The target was the IDEAL domain-containing protein from Heyndrickxia oleronia.

Target sequence: MNPEQKRDQMASLLYSYLALKGVIGSSSIIKENEPSEIDQLIQEIEVFNLKNAIDKALDDGDKEAFMRLTGELNERITVSS

Starting binder sequence: SNLLVQKVIMISADILLEAEDAESPGEFEDLIKYLKSLRDGLKQMNKRRPSKSLRTGIRIFTTVIEIVEAMKEIKANN

The predicted pose of the binder on its target:
């Protein structure tokens, strides 16, 4: 069984378990996602966490953290363009 | 409407597959830490712009964390 088929099988099992636990509605149909869409969601979460860490560095007056974190954010944005 | 929830489920499926192959407590701990980081990200997003999809995603990651913790305990007892 290839990796994509294994993931789809696991996703179906997880979906069933989540519906049983009442976490999600049982009427939803799981659609196959492209790998790039999953990577995009992960990047969106990580970029959001970086922006929050930058805000904290500004609040704390931590210049070194600010410069490092803004550099990391720019690197993520520049590479994806 | 449910696209975020579907993505969270697919991410969780990948992590559960990695947990099935985990051999040491440290590998389980790394997966749990990653799941908690993703959940914290969704919590912060929901704090700024609340939505049902974000709350559902948070609940899904919480449930998956519990599953991986259970897998860790089962492996530790064998």
């Amino acid at each position: 069984m290839n990796p994509e088929q294994k993931r789809d099988q696991m996703a179906s099992l997880l979906y069933s378990y989540l519906a049983l636990k009442g976490v999600i509605g049982s009427s939803s149909i799981i659609k196959e996602n492209e790998p790039s869409e999953i990577d995009q969601l992960i990047q969106e979460i990580e970029v959001f966490n970086l922006k929050n860490a930058i805000d904290k560095a500004l609040d704390d007056g931590d210049k070194e953290a600010f410069m490092r974190l803004t550099g990391e954010l720019n690197e993520r944005i520049t590479v994806s363009s | 409407s449910n696209l975020l929830v579907q993505k969270v489920i697919m991410i969780s499926a990948d992590i559960l597959l990695e947990a099935e192959d985990a051999e040491s407590p440290g590998e389980f701990e790394d997966l749990i830490k990653y799941l908690k980081s993703l959940r914290d990200g969704l919590k912060q997003m929901n704090k700024r712009r609340p939505s049902k999809s974000l709350r559902t995603g948070i609940r899904i990651f919480t449930t998956v964390i519990e599953i991986v913790e259970a897998m860790k305990e089962i492996k530790a007892n064998n």

All structures and outcomes here were computed predictions, and none was confirmed by experiment.

The first mutant combined L3M, L17W and G41E. Binder L17 had rested against target K6, R7 and M10, while L3 grazed target N33 and G41 grazed target I45, F48 and N49. The swaps were predicted to weaken binding and were dropped. No reliable pose emerged, so contacts could not explain why.

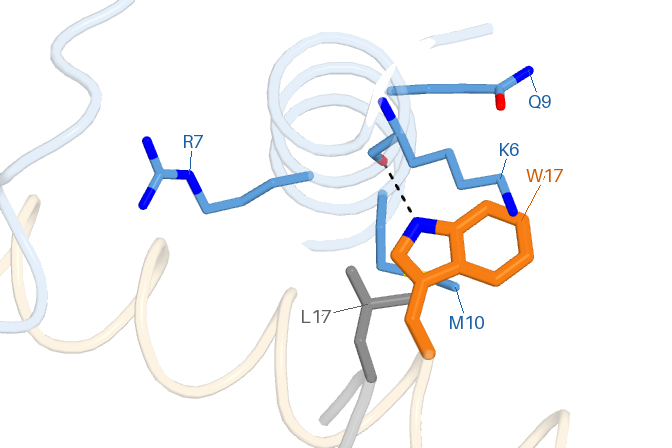
L17W beside target K6, R7 and M10, with the old side chain gray, the new one orange and target residues blue. Each close-up shows one of several predicted models, with close polar atoms joined by dashes; the text counts only contacts that most of the models share.

M45F and R59L changed the binder's contacts with target F48 and V23, respectively. This pair was predicted to be harmful and was set aside. F45 only brushed target E44, L59 only brushed target V23, and binder D14 lost its salt bridge to target R7. Looser packing may have contributed.

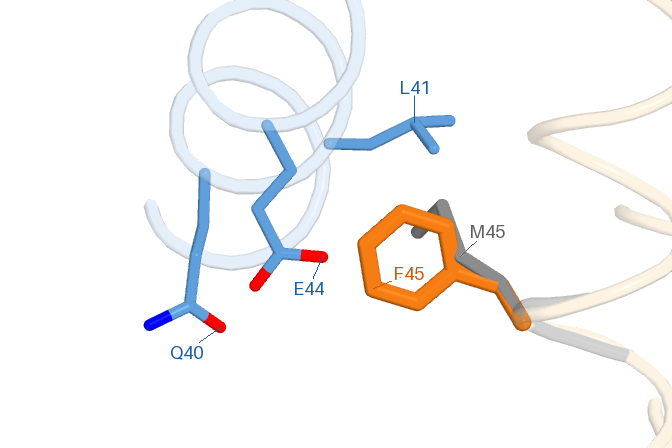
M45F near target Q40, L41 and E44, with the old binder laid onto the new pose.

Q44N shortened a side chain lying against target F48, and I60V trimmed one touching target L18 and I24. Predicted to strengthen binding, this mutant became the parent sequence for subsequent swaps. N44 still met target F48, and V60 retained target L18. Binder E20 lost its contact with target M10, and the contacts left the gain unexplained.

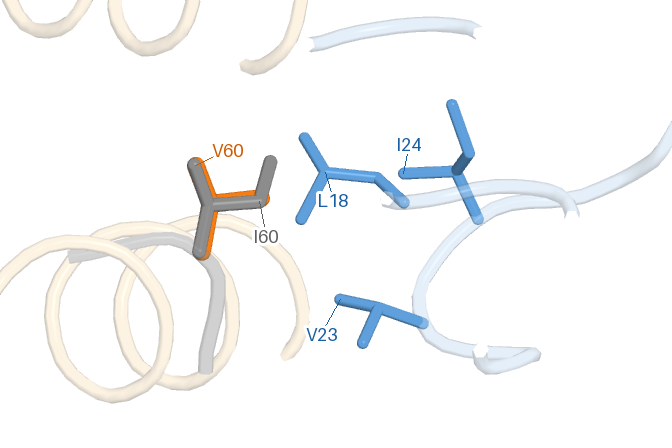
I60V beside target L18, V23 and I24.

Q6E, K7E and N44D introduced acidic side chains. Q6 had skimmed target I29, K31 and N33, K7 had met target E37 and L41, and N44 had met target F48. Binding was predicted to weaken, so the parent sequence stayed. None of the new residues held a steady contact, perhaps partly because target E37 repelled binder E7.

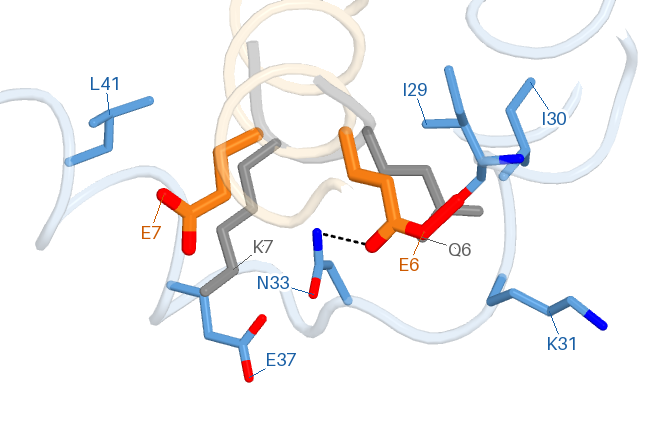
Q6E and K7E near target I29, K31, E37 and L41.

D40H replaced a residue with no stable partner, while N44Q restored glutamine against target F48. The pair was predicted to be harmless but no help, and was not kept. H40 grazed target N49, and Q44 touched target F48 and N52. Tolerance of this reversion hinted that I60V had mattered more than Q44N earlier, though neither was tested alone.

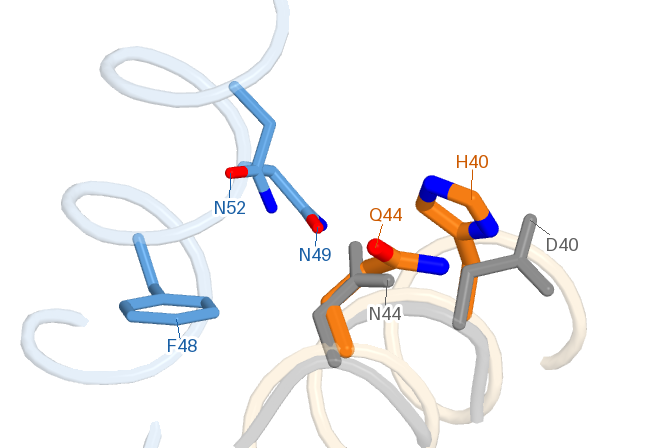
N44Q and D40H beside target F48, N49 and N52.

Next came M45W and T63N. In the parent sequence, M45 lay against target E44 and I45, and T63 against target Y17 and L18. The mutant was predicted to strengthen binding greatly, and both swaps were carried forward. W45 spanned target L41, E44, I45 and F48, N63 kept target L18, and binder N44 gained a hydrogen bond to target N49. The broad indole ring plausibly covered this largely nonpolar helix face better, although its effect was not isolated.

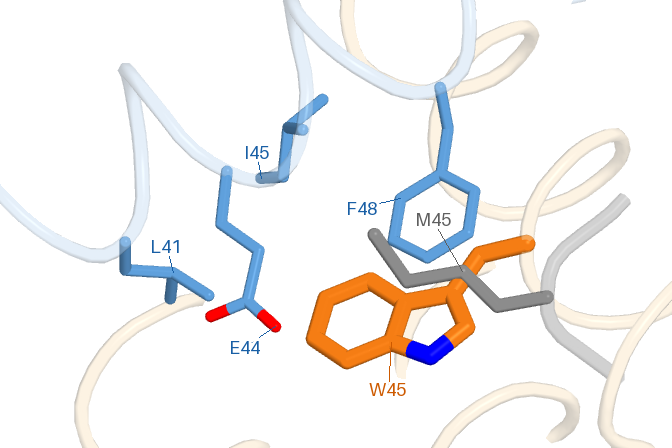
M45W beside target L41, E44, I45 and F48.

L16F, L38P and N63M altered all three binder helices. L16 had contacted target M10 and L14, L38 had grazed target I45, and N63 had met target L18. The combination was predicted to be very harmful and was discarded. It had no dependable pose to interpret, though proline may have disrupted the second helix.

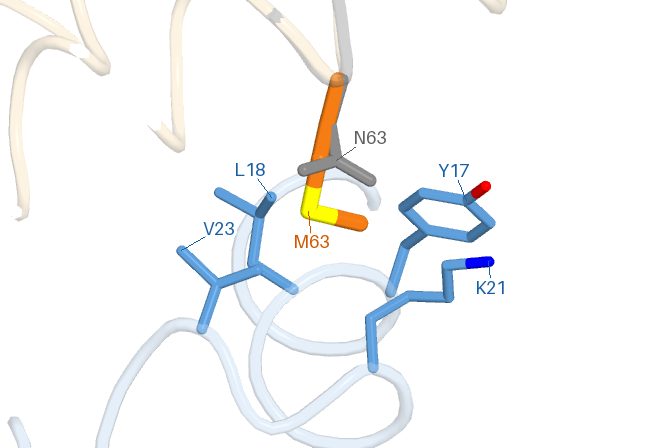
N63M near target Y17, L18 and K21, with the mutant laid onto the earlier design's pose.

S37N and D40S both faced target N49, which S37 had engaged through a backbone hydrogen bond and D40 had only brushed. Binding was predicted to weaken sharply, and the pair was dropped. Neither new residue kept a stable contact, and the binder shifted. Asparagine may have fitted poorly where the smaller serine had approached the target helix.

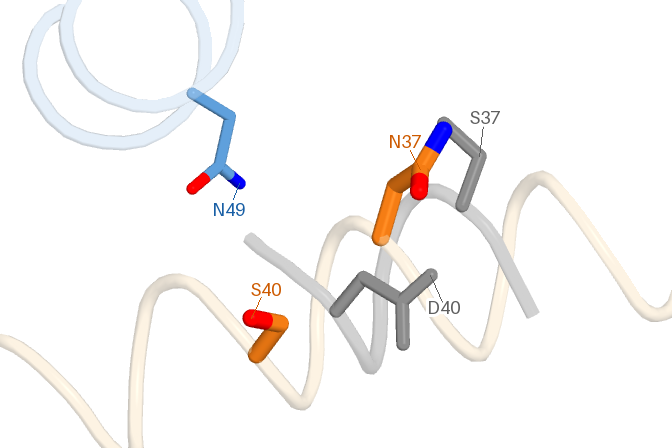
S37N and D40S beside target N49.

I11F and L16Y introduced rings where I11 had nestled among target I38, L41 and I42, and L16 against target M10 and L14. Predicted to be very harmful, they were not retained. F11 lost target L41, Y16 lost target L14, and binder I9 came away from target A11 and L14. The rings were probably too bulky for this closely fitted face.

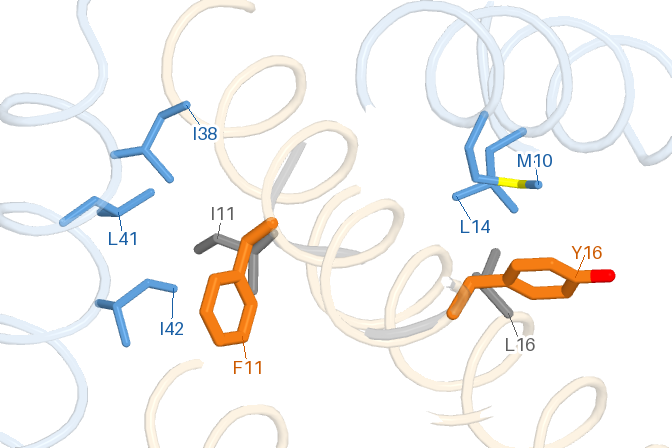
I11F and L16Y near target M10, L14, I38, L41 and I42.

L17E and E20Q changed neighbors of target M10, with L17 also touching target K6 and R7. Predicted binding was about the same, and the parent sequence stood. Both new residues still reached target M10, and E17 kept target K6 but lost R7. Nearby positive charges may have made glutamate an acceptable substitute for leucine.

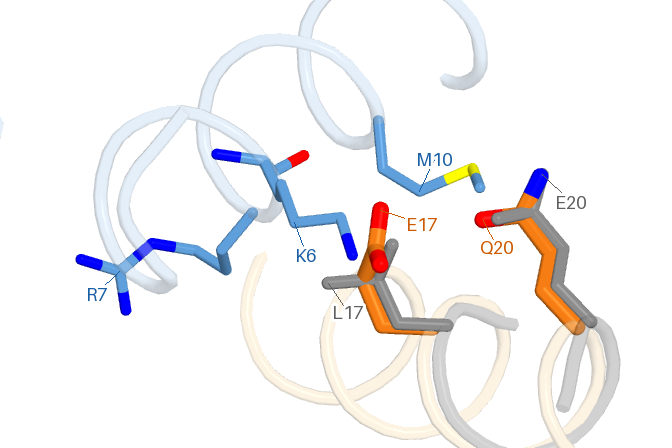
L17E and E20Q beside target K6, R7 and M10.

G41A added a methyl group where the binder had made a backbone hydrogen bond with target N49, and R59K altered a contact with target V23. Together they were predicted to weaken binding greatly and were dropped. Both new residues merely skimmed the target, and the backbone hydrogen bonds at binder positions 37 and 41 disappeared. Even a methyl group may have held the helices apart.

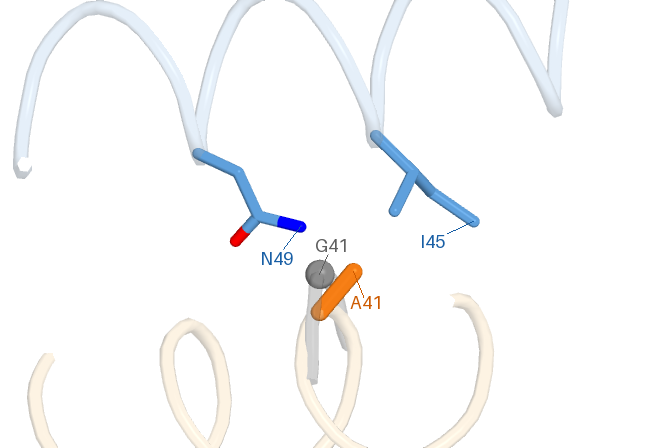
G41A beside target I45 and N49.

In the Q6K and Y34R mutant, the outgoing glutamine had hydrogen-bonded to the backbone of target I29, and the tyrosine had grazed target I42. The swaps were predicted to be very harmful and were left behind. Neither new residue found a steady partner, and binder M10 and I11 both lost target I38. Losing the hydrogen bond may have loosened the first helix.

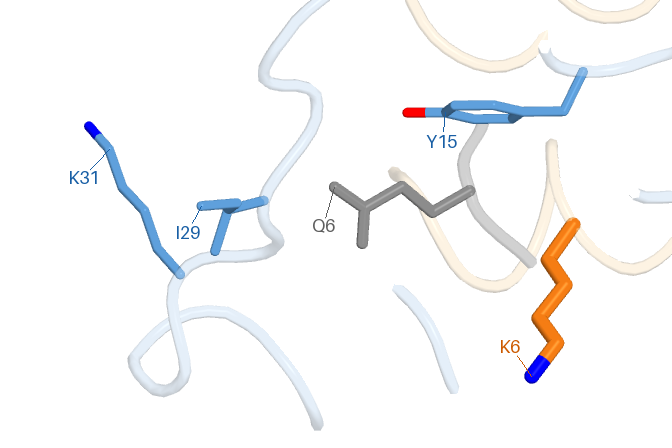
Q6K near target Y15, I29 and K31.

M10L, L42F and N63E came together. Binder M10 had fitted against target R7, A11 and I38, L42 against target I45, and N63 against target L18. Binding was predicted to weaken greatly, so none was kept. Although E63 formed a salt bridge with target K21 and F42 touched target I42 and I45, L10 retained only target R7. Branched leucine may have lacked methionine's reach across the target helices.

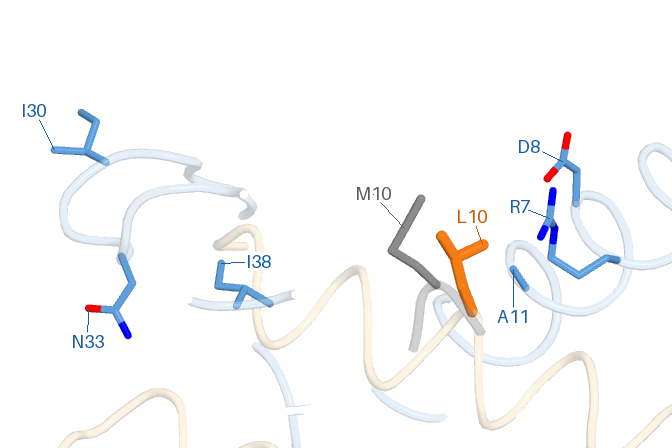
M10L near target R7, A11 and I38.

S37Y and N44F replaced hydrogen-bonding partners of target N49, with N44 also touching target F48 and N52. This mutant was predicted to be very harmful and was discarded. Y37 hydrogen-bonded to the backbone of target I45 and N49, and F44 met target E44, but the pose shifted and the binder's first helix lost contacts. Accommodating the rings probably displaced the binder.

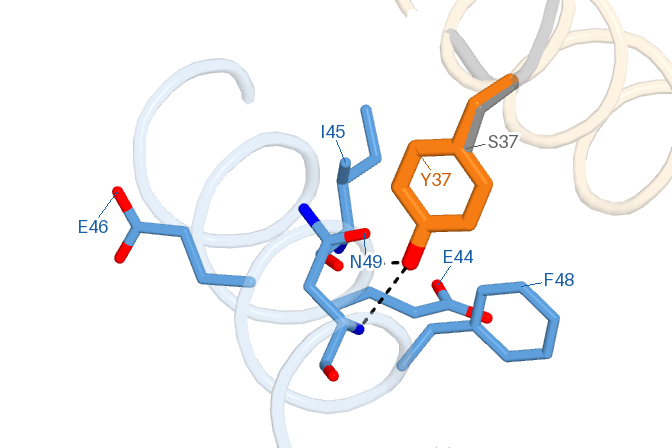
S37Y near target I45, F48 and N49, with the old binder laid onto the new pose.

M10F changed the binder's contact with target R7, A11 and I38, and G41I changed a backbone partner of target N49. The pair was predicted to weaken binding severely and was dropped. In a shifted pose, F10 lost target I38, while I41 met target E44 and F48. As with alanine, a side chain at binder position 41 seemed to prevent close approach.

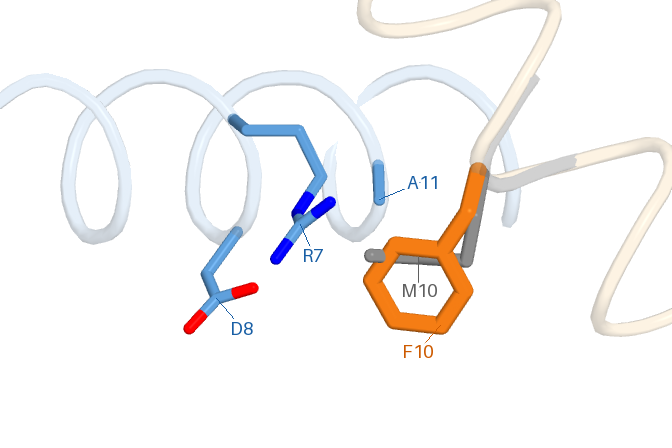
M10F near target R7, D8 and A11, with the old binder laid onto the new pose.

M10Q and W45Y replaced the methionine beside target R7, A11 and I38 and the tryptophan across target L41, E44, I45 and F48. Predicted binding weakened greatly, leaving the parent sequence in place. Q10 only grazed target R7, and Y45 held only target L41. A polar amide and a smaller ring likely covered these nonpolar surfaces less well.

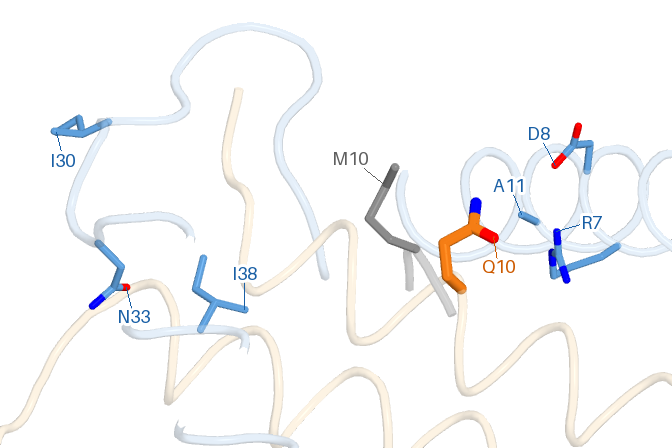
M10Q near target R7, A11 and I38.

L4F, D30A and D40S involved lightly engaged positions: L4 had brushed target L41, D40 had brushed target N49, and D30 had no steady partner. The swaps were predicted to be helpful, and all entered the parent sequence. F4 settled against target L41, S40 hydrogen-bonded to target N49, and A30 remained unengaged. Either new contact could have helped, and the presence of D40S here suggested that S37N had caused the earlier loss.

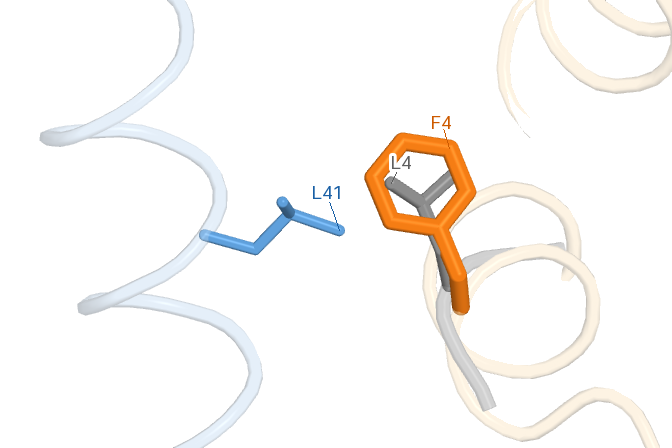
L4F beside target L41.

Q6V, L38I and W45A followed. Q6 had lightly touched the target loop around I29, L38 had grazed target I45, and W45 had covered target L41, E44, I45 and F48. The mutant was predicted to be very harmful and was not kept. Binder I38 lay against target I45, but V6 and A45 had no stable contacts. Removing the indole was the likeliest cause.

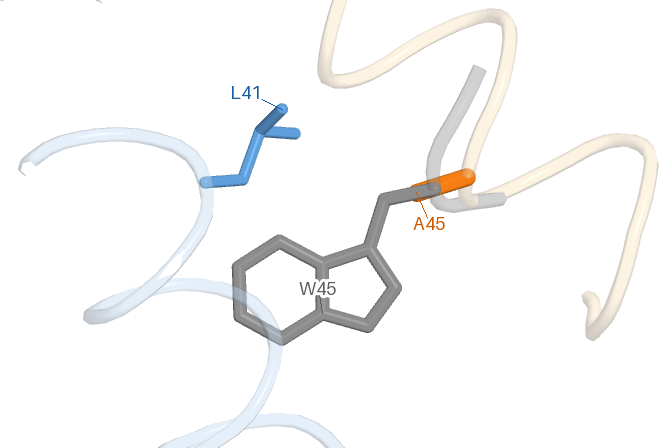
W45A near target L41, with the old binder laid onto the new pose.

D14N and R59D changed a salt-bridge partner of target R7 and a neighbor of target V23, respectively. They were predicted to be harmless but brought no gain, so the parent sequence stayed. Each new residue only skimmed the old partner, suggesting that neither contact was essential.

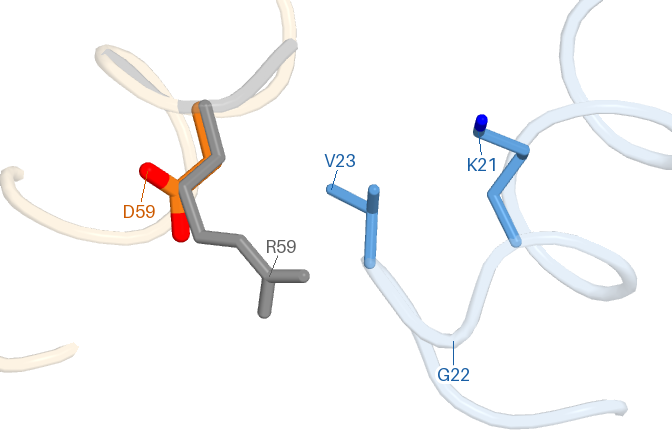
R59D beside target K21, G22 and V23.

The best design carried L4F, D30A, D40S, Q44N, M45W, I60V and T63N, and was predicted to bind far more strongly than the start.

Final binder sequence: SNLFVQKVIMISADILLEAEDAESPGEFEALIKYLKSLRSGLKNWNKRRPSKSLRTGIRVFTNVIEIVEAMKEIKANN

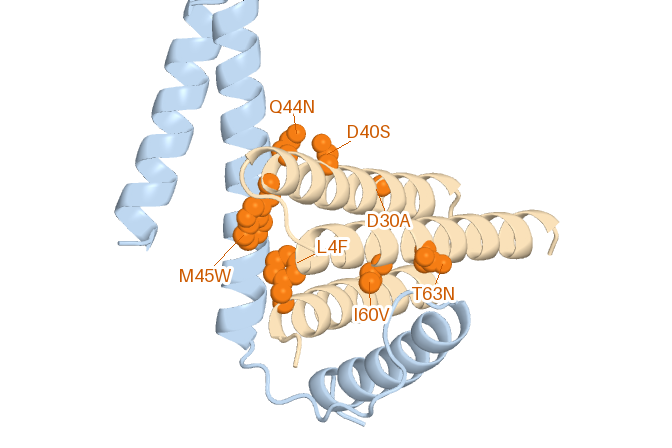
The final complex, with the target pale blue, the binder pale orange and side chains that differ from the start as orange spheres.

On the binder's first helix, the predictions favored nonpolar side chains of moderate size: flexible M10 reaching target R7, A11 and I38, I11 against target L41 and I42, and I9 and L16 around target L14. There was room for F4 beside target L41. On the third helix, V60, V64 and I67 covered target L18, L14 and Y17.

On the second helix, they favored a large aromatic, W45, across target L41, E44, I45 and F48, together with small residues, S37, S40, G41 and N44, hydrogen-bonding to target N49.

Binder positions 14, 17, 20 and 59 tolerated some polar swaps. Although every mutant combined swaps, the predictions argued against enlarging binder positions 37 or 41, shrinking W45, replacing M10 or Q6, putting rings at 11 and 16, introducing acids at 6, 7 and 44 together, or placing proline within a helix.